# Side-chain replacements in an antibody Fv against a GFA family protein

The target was a GFA family protein from Pseudomonadota: MTLEGGCQCGAVRYRISGRPFHLTLCHCEICRRVSGAPAVAWFSVAVAAFSILQGSPQRYRSSETATRSFCANCGTQLTFKADDLDEIDVTTCSLDSPDPMPPEDQTFVRSRLGWFQGLDRLPEHDGARTTALVTTASAALSLRDGADSAPSSI

The starting Fv had a heavy chain (HC) and a light chain (LC), each numbered sequentially: VH: QVQLVQSGAEVKKPGSSVKVSCKASGYTYDRQTISWVRQAPGQGLEYLGYILFNYDYTNYNDKFKGRVTITADKSTSTAYMELSSLRSEDTAVYYCARNVILLSGKLVFVWGQGTMVTVSS VL: DVVMTQSPLSLPVTLGQPASISCRSSQSLLDSDGFTQLYWFQQRPGQSPRRLIYKASTRDSGVPDRFSGSGSGTDFTLKISRVEAEDVGVYYCMQHVQSNRTFGQGTKLEIK

Modelled complex:
């Protein structure tokens, strides 16, 4: 089984040449702070099954026993590896095709943000937030894919 | 505390197989490598291979490819090493060893007590 | 395979004196994370091995301060600052830069 992925800017590329396991959504404080996200999806593979095809990720010693890697150009978080283990964790969303790789459990839920469990009840927009006064023409323009998905604060 | 308990000593004839078990006791996370190492009488340590405990990924020393099979049973917290086509030079103490991450986040490395396998006609 | 060579293979030492064991690898043990994948194990007579040092110089939990590891690249040393009677046994270095771990031949430490 072969999977590929990398950072958003394309500078770092990797290949997975083994079966993934331990598909999880991690809520730990380090994952949240390092990514700026409420949780991070991970999968694991044997270290021997993970290879860098292109580029060199930068490393961050996130604890006494573990190292995370990320792209220095665009900031994409890529891996987590504990010392002395023969497995490495990879961010699911850095895969070229992440959707077939859903989490099978959740970890560190004692650190889960309280509002995380109500997300499916929030209003949803199909694309960027739009105003009620601009509909047909702005909707066509706002259907462009995510060149800039971060909304401005009002 | 984590302990590894191996199956008892075995006496085997050349050409047969042996299967050694290694059971973990105590509390552990799934994130673990089970390695197998042997030691012939009066000799040094020799690596056989490993398994990622809750998965079927294995890696073997090429010297033993085709003769060694390492498996794990998650439901019993037990790993197994099977060596086939035994020869007299396979007489050794066989050890399992395990890297674990404790709930504290601390890494520990634990060895089993060893299993003597004697191959003689 | 990475070949690991220890010297000396036999090391008689007087109680209270220092001991030094050398280990050399056939290639660099520096991994892609910038850590040296060199380990030291102790095996007392009749016992299973015990890890002393990992990442070339980090003592494992519960290992006395008199044990220290040093070195980089291909040349490594385990030192015991003051040998005690309990230190008798065989010491092994091991590399984990490759999935296929390999050990040195062992150094037998004995009290004179």
């Amino acid at each position: 089984m072969t999977l590929e992925g990398g950072c958003q800017c394309g500078a770092v590329r990797y290949r997975i040449s083994g079966r993934p396991f331990h598909l999880t959504l991690c809520h730990c404080e380090i994952c949240r702070r390092v990514s700026g996200a409420p949780a991070v999806a991970w999968f694991s593979v044997a270290v021997a099954a993970f290879s860098i095809l292109q580029g060199s990720p930068q490393r961050y010693r996130s604890s006494e026993t573990a190292t995370r890697s990320f792209c220095a150009n665009c900031g994409t978080q890529l891996t987590f590896k504990a010392d002395d283990l023969d497995e490495i964790d990879v961010t699911t969303c850095s895969l070229d095709s992440p959707d077939p790789m859903p989490p099978e459990d959740q970890t560190f839920v004692r650190s889960r943000l309280g509002w995380f469990q109500g997300l499916d009840r929030l209003p949803e927009h199909d694309g960027a937030r739009t105003t009620a006064l601009v509909t047909t023409a702005s909707a066509a323009l706002s259907l462009r894919d995510g060149a800039d998905s971060a909304p401005s604060s009002i | 505390q984590v302990q590894l308990v191996q199956s008892g000593a075995e006496v085997k004839k050349p050409g047969s197989s042996v299967k050694v078990s290694c059971k973990a006791s105590g509390y552990t996370y799934d994130r673990q490598t089970i390695s197998w190492v042997r030691q012939a009488p009066g000799q040094g340590l020799e690596y056989l291979g490993y398994i990622l405990f809750n998965y079927d990924y294995t890696n073997y020393n090429d010297k033993f490819k085709g003769r060694v099979t390492i498996t794990a049973d998650k439901s019993t917290s037990t790993a197994y090493m099977e060596l086939s086509s035994l020869r007299s030079e396979d007489t050794a103490v066989y050890y399992c060893a395990r890297n674990v991450i404790l709930l504290s986040g601390k890494l520990v490395f634990v060895w089993g007590q060893g299993t003597m396998v004697t191959v003689s006609s | 395979d990475v070949v690991m060579t220890q010297s000396p293979l036999s090391l008689p030492v007087t109680l209270g004196q220092p001991a030094s064991i050398s280990c050399r690898s056939s290639q660099s043990l520096l991994d892609s994370d910038g850590f040296t994948q060199l380990y030291w194990f102790q095996q007392r007579p009749g016992q299973s091995p015990r890890r002393l040092i990992y990442k070339a110089s980090t003592r494992d939990s519960g290992v006395p301060d008199r044990f220290s590891g040093s070195g980089s690249g291909t040349d490594f040393t385990l030192k015991i600052s003051r040998v005690e009677a309990e230190d008798v046994g065989v010491y092994y270095c091991m590399q984990h830069v490759q999935s296929n771990r390999t050990f040195g031949q062992g150094t037998k430490l004995e009290i004179k």

All structures and binding outcomes here were computed predictions, and none was measured.

## Round 1: HC Q32→Y

HC Q32, in CDR-H1, only grazed target E87. Against the starting Fv, the Q32→Y variant lost on predicted affinity, so the start remained the working design.

The variant could not be placed reliably on the target, which left the loss unexplained by contacts. An aromatic ring may have been too bulky for this spot.

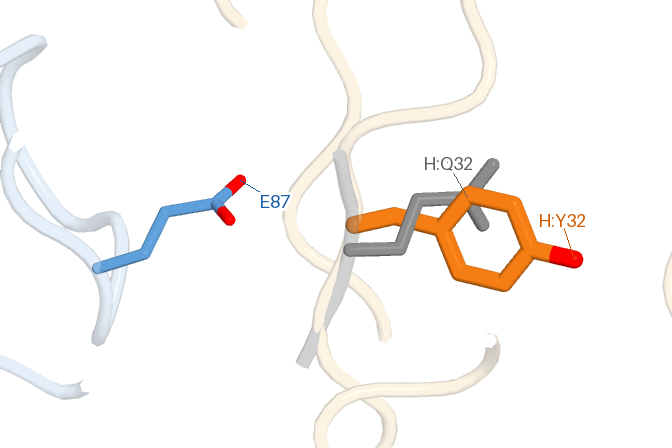
HC Q32→Y is shown near target E87, with the old side chain gray, the new one orange and the target blue. The close-ups each come from a single predicted structure, whose polar contacts are dashed; the discussion ignores those that don't recur across predictions.

## Round 2: HC R31→G

HC R31, also in CDR-H1, lay against target L85 and E87 and formed salt bridges with target E87 and D89. R31→G weakened predicted binding and was dropped.

No trustworthy pose emerged for the variant. Glycine has no side chain to supply either packing or a positive charge, so losing the hold on this acidic patch was the likely cost.

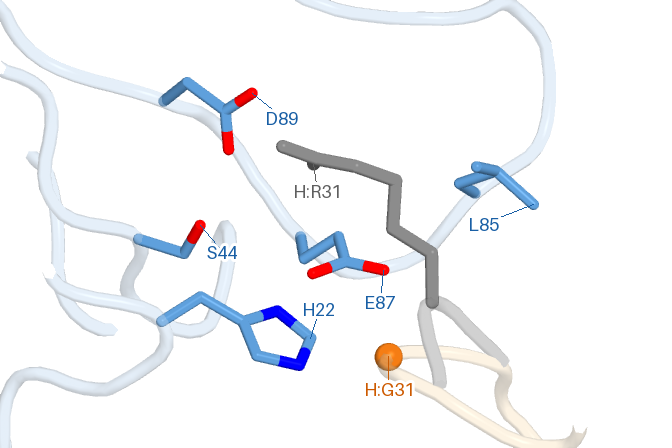
HC R31→G is shown with target H22, S44, L85, E87 and D89.

## Round 3: HC L52→W

HC L52, in CDR-H2, nestled against target F21, A46 and D86. Given L52→W, binding was expected to diminish, and leucine stayed.

The modelled complex was too uncertain to assign new contacts. Leucine probably already filled the available space, leaving little room for a rigid indole ring.

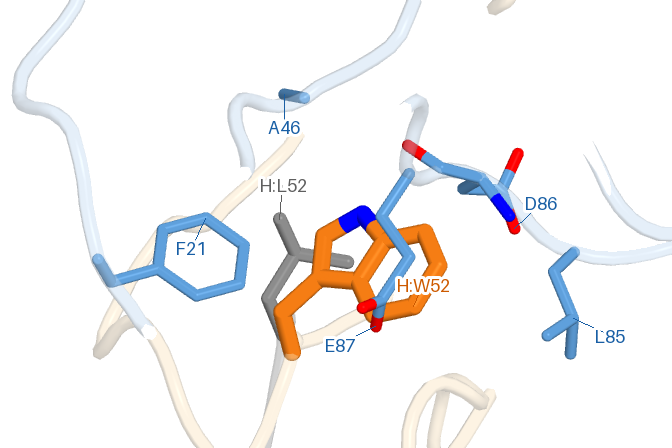
HC L52→W, laid onto the earlier design's pose, is shown with target F21, A46, L85, D86 and E87.

## Round 4: LC S99→E

LC S99, in CDR-L3, made only glancing contact with target A48. The binder bearing S99→E outperformed the working design in the predictions and took its place.

Glutamate rested against target A48, a helix residue. No salt bridge appeared, so the gain may have owed more to the longer side chain's reach than to its charge.

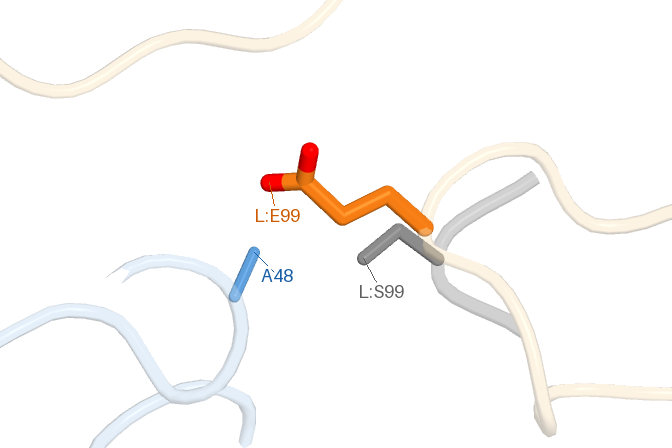
LC S99→E is shown with target A48.

## Round 5: LC D33→L

LC D33, in CDR-L1, engaged target R59 through packing, a salt bridge and a backbone hydrogen bond. The D33→L replacement seemed to help predicted binding and was carried forward.

Leucine settled against target F50 and I88, while LC F35 gained contact with target K81. Covering the hydrophobic F50 and I88 plausibly repaid more than the lost salt bridge had provided, since a surface ion pair must compete with water.

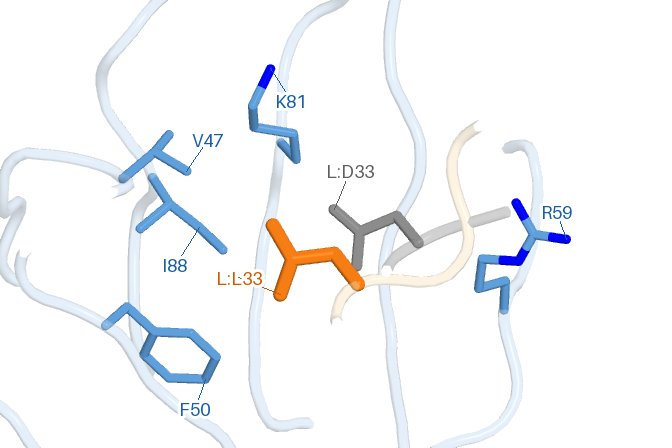
LC D33→L is shown with target V47, F50, R59, K81 and I88.

## Round 6: HC L107→N

HC L107, in CDR-H3, touched target T65, A82 and D83. For L107→N, predicted binding was about unchanged relative to the working design, which kept leucine.

Asparagine still touched target T65 and traded the other packing for a hydrogen bond to the backbone of target D83. The polar gain and the packing loss may have roughly cancelled.

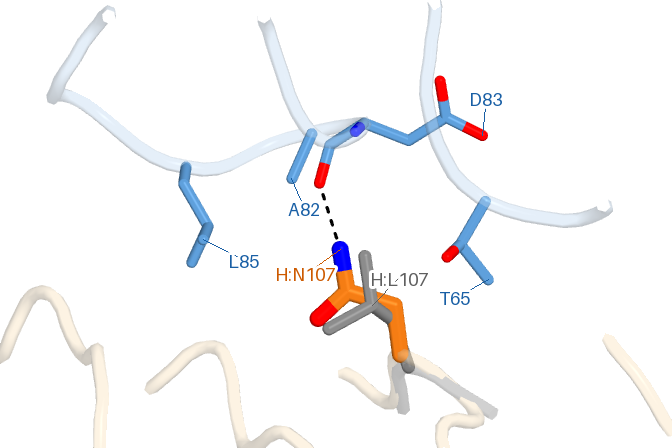
HC L107→N is shown with target T65, A82, D83 and L85.

## Round 7: LC Y54→K

LC Y54, a framework residue, leaned on target D83. The Y54→K variant roughly tied with the working design on predicted affinity and was not adopted.

Lysine merely brushed target D83 and D84, and HC L107 lost contact with target A82. Despite the acidic neighbors, no salt bridge formed. A diffuse attraction perhaps just offset the lost packing.

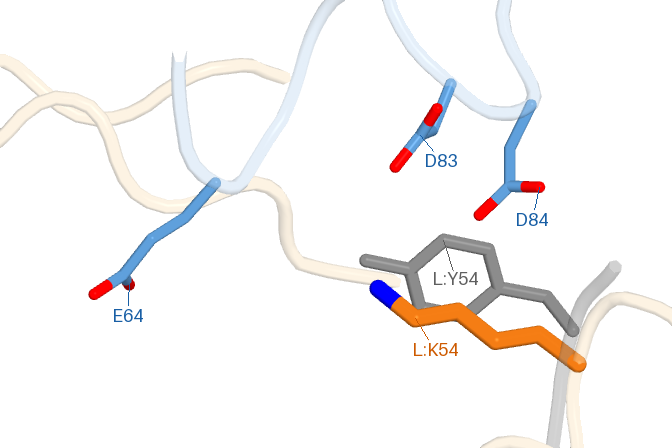
LC Y54→K is shown with target E64, D83 and D84.

## Round 8: LC H96→K

LC H96, in CDR-L3, was hydrogen-bonded to target D86. H96→K strengthened modelled binding and joined the working design.

Lysine formed salt bridges with target D84 and D86, plus a hydrogen bond to the D84 backbone. Meanwhile, HC L107 lost contact with target T65 and A82, as did LC F35 with target K81. Histidine is mostly uncharged at neutral pH, and placing a full positive charge between the aspartates apparently outweighed those losses.

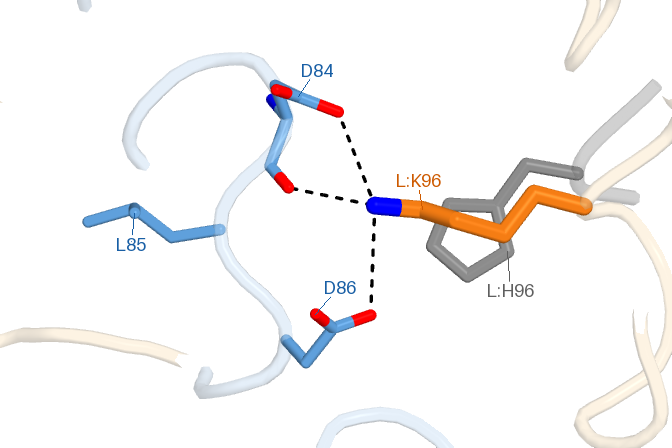
LC H96→K is shown with target D84, L85 and D86.

## Round 9: HC L107→Y

HC L107 now sat against target D83 and D84. Given L107→Y, weaker binding was expected, so leucine again stayed.

Tyrosine touched target T65 and D84, but other contacts gave way. HC T33 lost its hydrogen bond to the target D86 backbone, HC N99 its packing against target L85, and LC Y39 its hydrogen bond to target D84. Because the smaller asparagine had been tolerated, the ring's bulk may have disturbed the fit around this target loop.

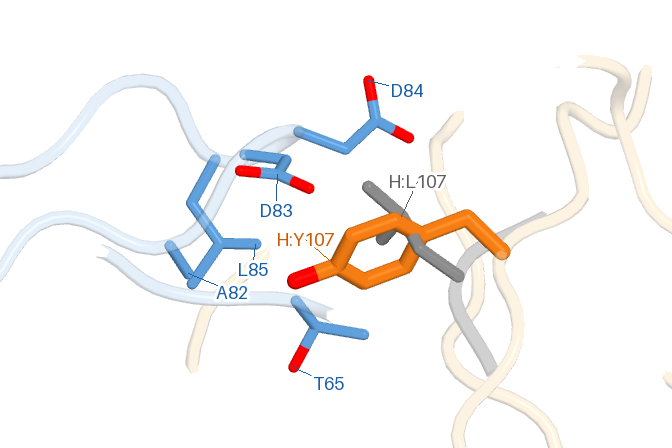
HC L107→Y is shown with target T65, A82, D83, D84 and L85.

## Round 10: LC F35→Q

LC F35, in CDR-L1, lay against target R59 and T67. The binder bearing F35→Q was predicted to perform much like the working design and was set aside.

Glutamine only skimmed target T67. HC L107 picked up contacts with target T65 and L85, while HC T33 lost its hydrogen bond to the target D86 backbone and HC N99 lost contact with target L85. Either the ring had contributed little or these shifts compensated for its removal.

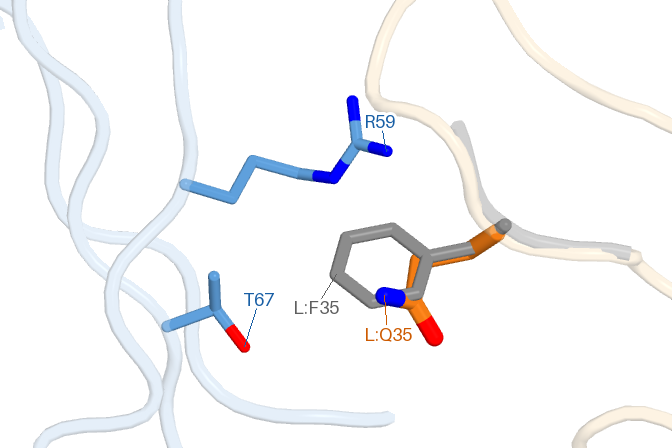
LC F35→Q is shown with target R59 and T67.

## Round 11: LC K96→N

LC K96 paired with target D84 and D86 and hydrogen-bonded to the D84 backbone. The K96→N replacement seemed to hurt predicted binding, so lysine was retained.

Asparagine made a hydrogen bond to target D86, much as histidine had, and HC L107 regained contact with target T65. With both histidine and asparagine trailing lysine, this position appeared to reward charge and reach beyond simple hydrogen bonding.

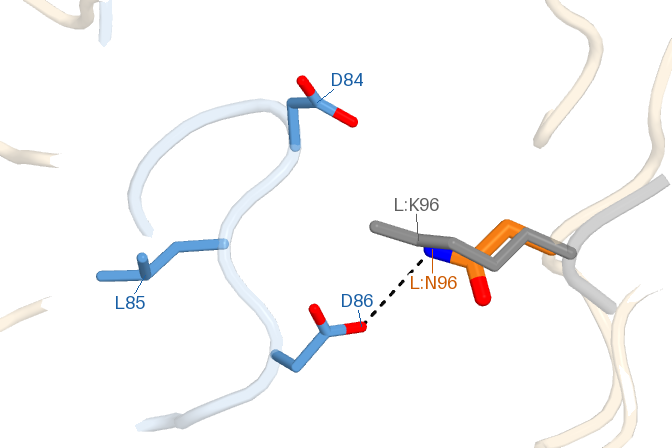
LC K96→N is shown with target D84, L85 and D86.

## Round 12: LC G34→E

LC G34, in CDR-L1, used its backbone to hydrogen-bond to target R59. For G34→E, computed binding came out about level with the working design, and glycine stayed.

The backbone bond survived, but glutamate formed no salt bridge with the arginine. Its side chain was presumably poorly placed to use the nearby charge.

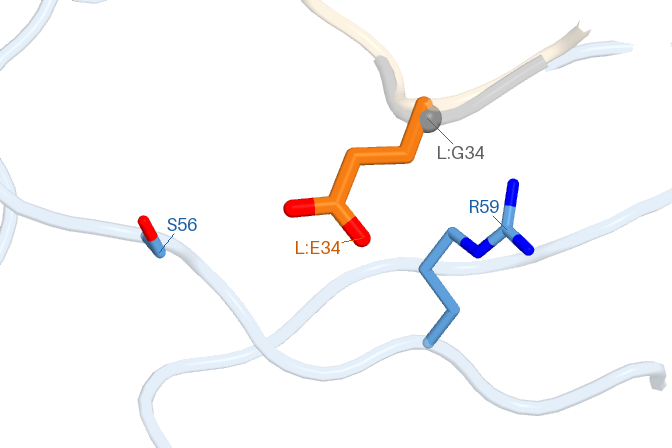
LC G34→E is shown with target S56 and R59.

## Round 13: HC R31→K

HC R31 still touched target L85 and E87 and formed salt bridges with target E87 and D89. The R31→K variant essentially tied on predicted affinity, and the working design kept arginine.

Lysine preserved the packing and the bridge to target D89, though not the bridge to E87. HC L107 also gained contact with target T65 and L85. Set beside the glycine result, this suggested that a long, positive side chain mattered more than arginine specifically.

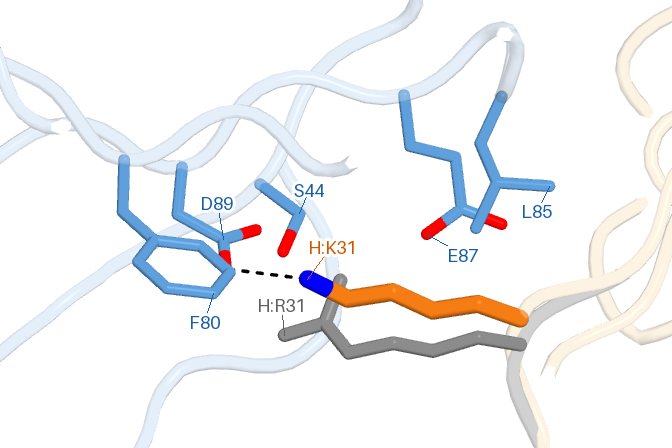
HC R31→K is shown with target S44, F80, L85, E87 and D89.

## Round 14: LC F35→D

LC F35 still rested on target R59 and T67. F35→D strengthened predicted binding and was kept.

Aspartate exchanged that packing for a salt bridge with target R59. Neutral glutamine had only tied here, so the negative charge was the likely source of the gain. It also gave target R59 an acidic partner again, a role LC D33 had once filled.

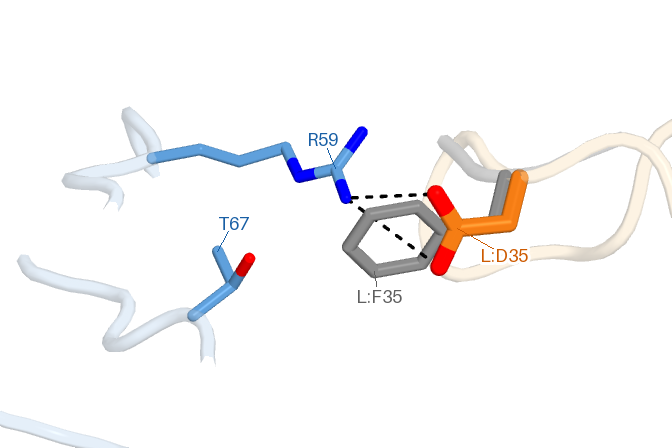
LC F35→D is shown with target R59 and T67.

## The final design and what the predictions favored

The best design carried LC D33→L, F35→D, H96→K and S99→E, with the HC unchanged: VH: QVQLVQSGAEVKKPGSSVKVSCKASGYTYDRQTISWVRQAPGQGLEYLGYILFNYDYTNYNDKFKGRVTITADKSTSTAYMELSSLRSEDTAVYYCARNVILLSGKLVFVWGQGTMVTVSS VL: DVVMTQSPLSLPVTLGQPASISCRSSQSLLDSLGDTQLYWFQQRPGQSPRRLIYKASTRDSGVPDRFSGSGSGTDFTLKISRVEAEDVGVYYCMQKVQENRTFGQGTKLEIK

It was predicted to bind far better than the start, with moderate confidence in the modelled interface.

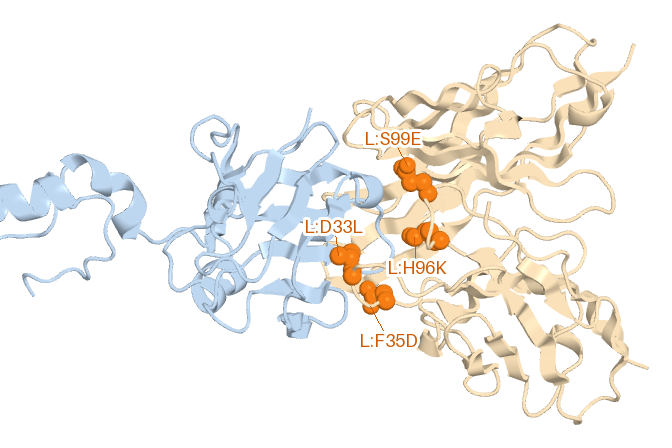
The whole final complex is shown with the target pale blue, the binder pale orange and the side chains that differ from the start as orange spheres.

The predictions favored well-placed positive charge facing the target's acidic stretch from D83 to D89: lysine at LC 96, and arginine or lysine at HC 31. LC R51, K55 and R101 supplied further salt bridges there, and HC T33, HC N99 and LC Y39 added hydrogen bonds, although none of these was varied.

Elsewhere, they favored leucine at LC 33 against target F50 and I88, leucine at HC 52 against target F21 and A46, aspartate at LC 35 facing target R59, and glutamate at LC 99 reaching target A48.

They disfavored large aromatic replacements at HC 32, 52 and 107, as well as removal of the positive charge at HC 31 or LC 96. Charges that approached an opposite charge without pairing, as at LC 34 and LC 54, brought no clear predicted benefit.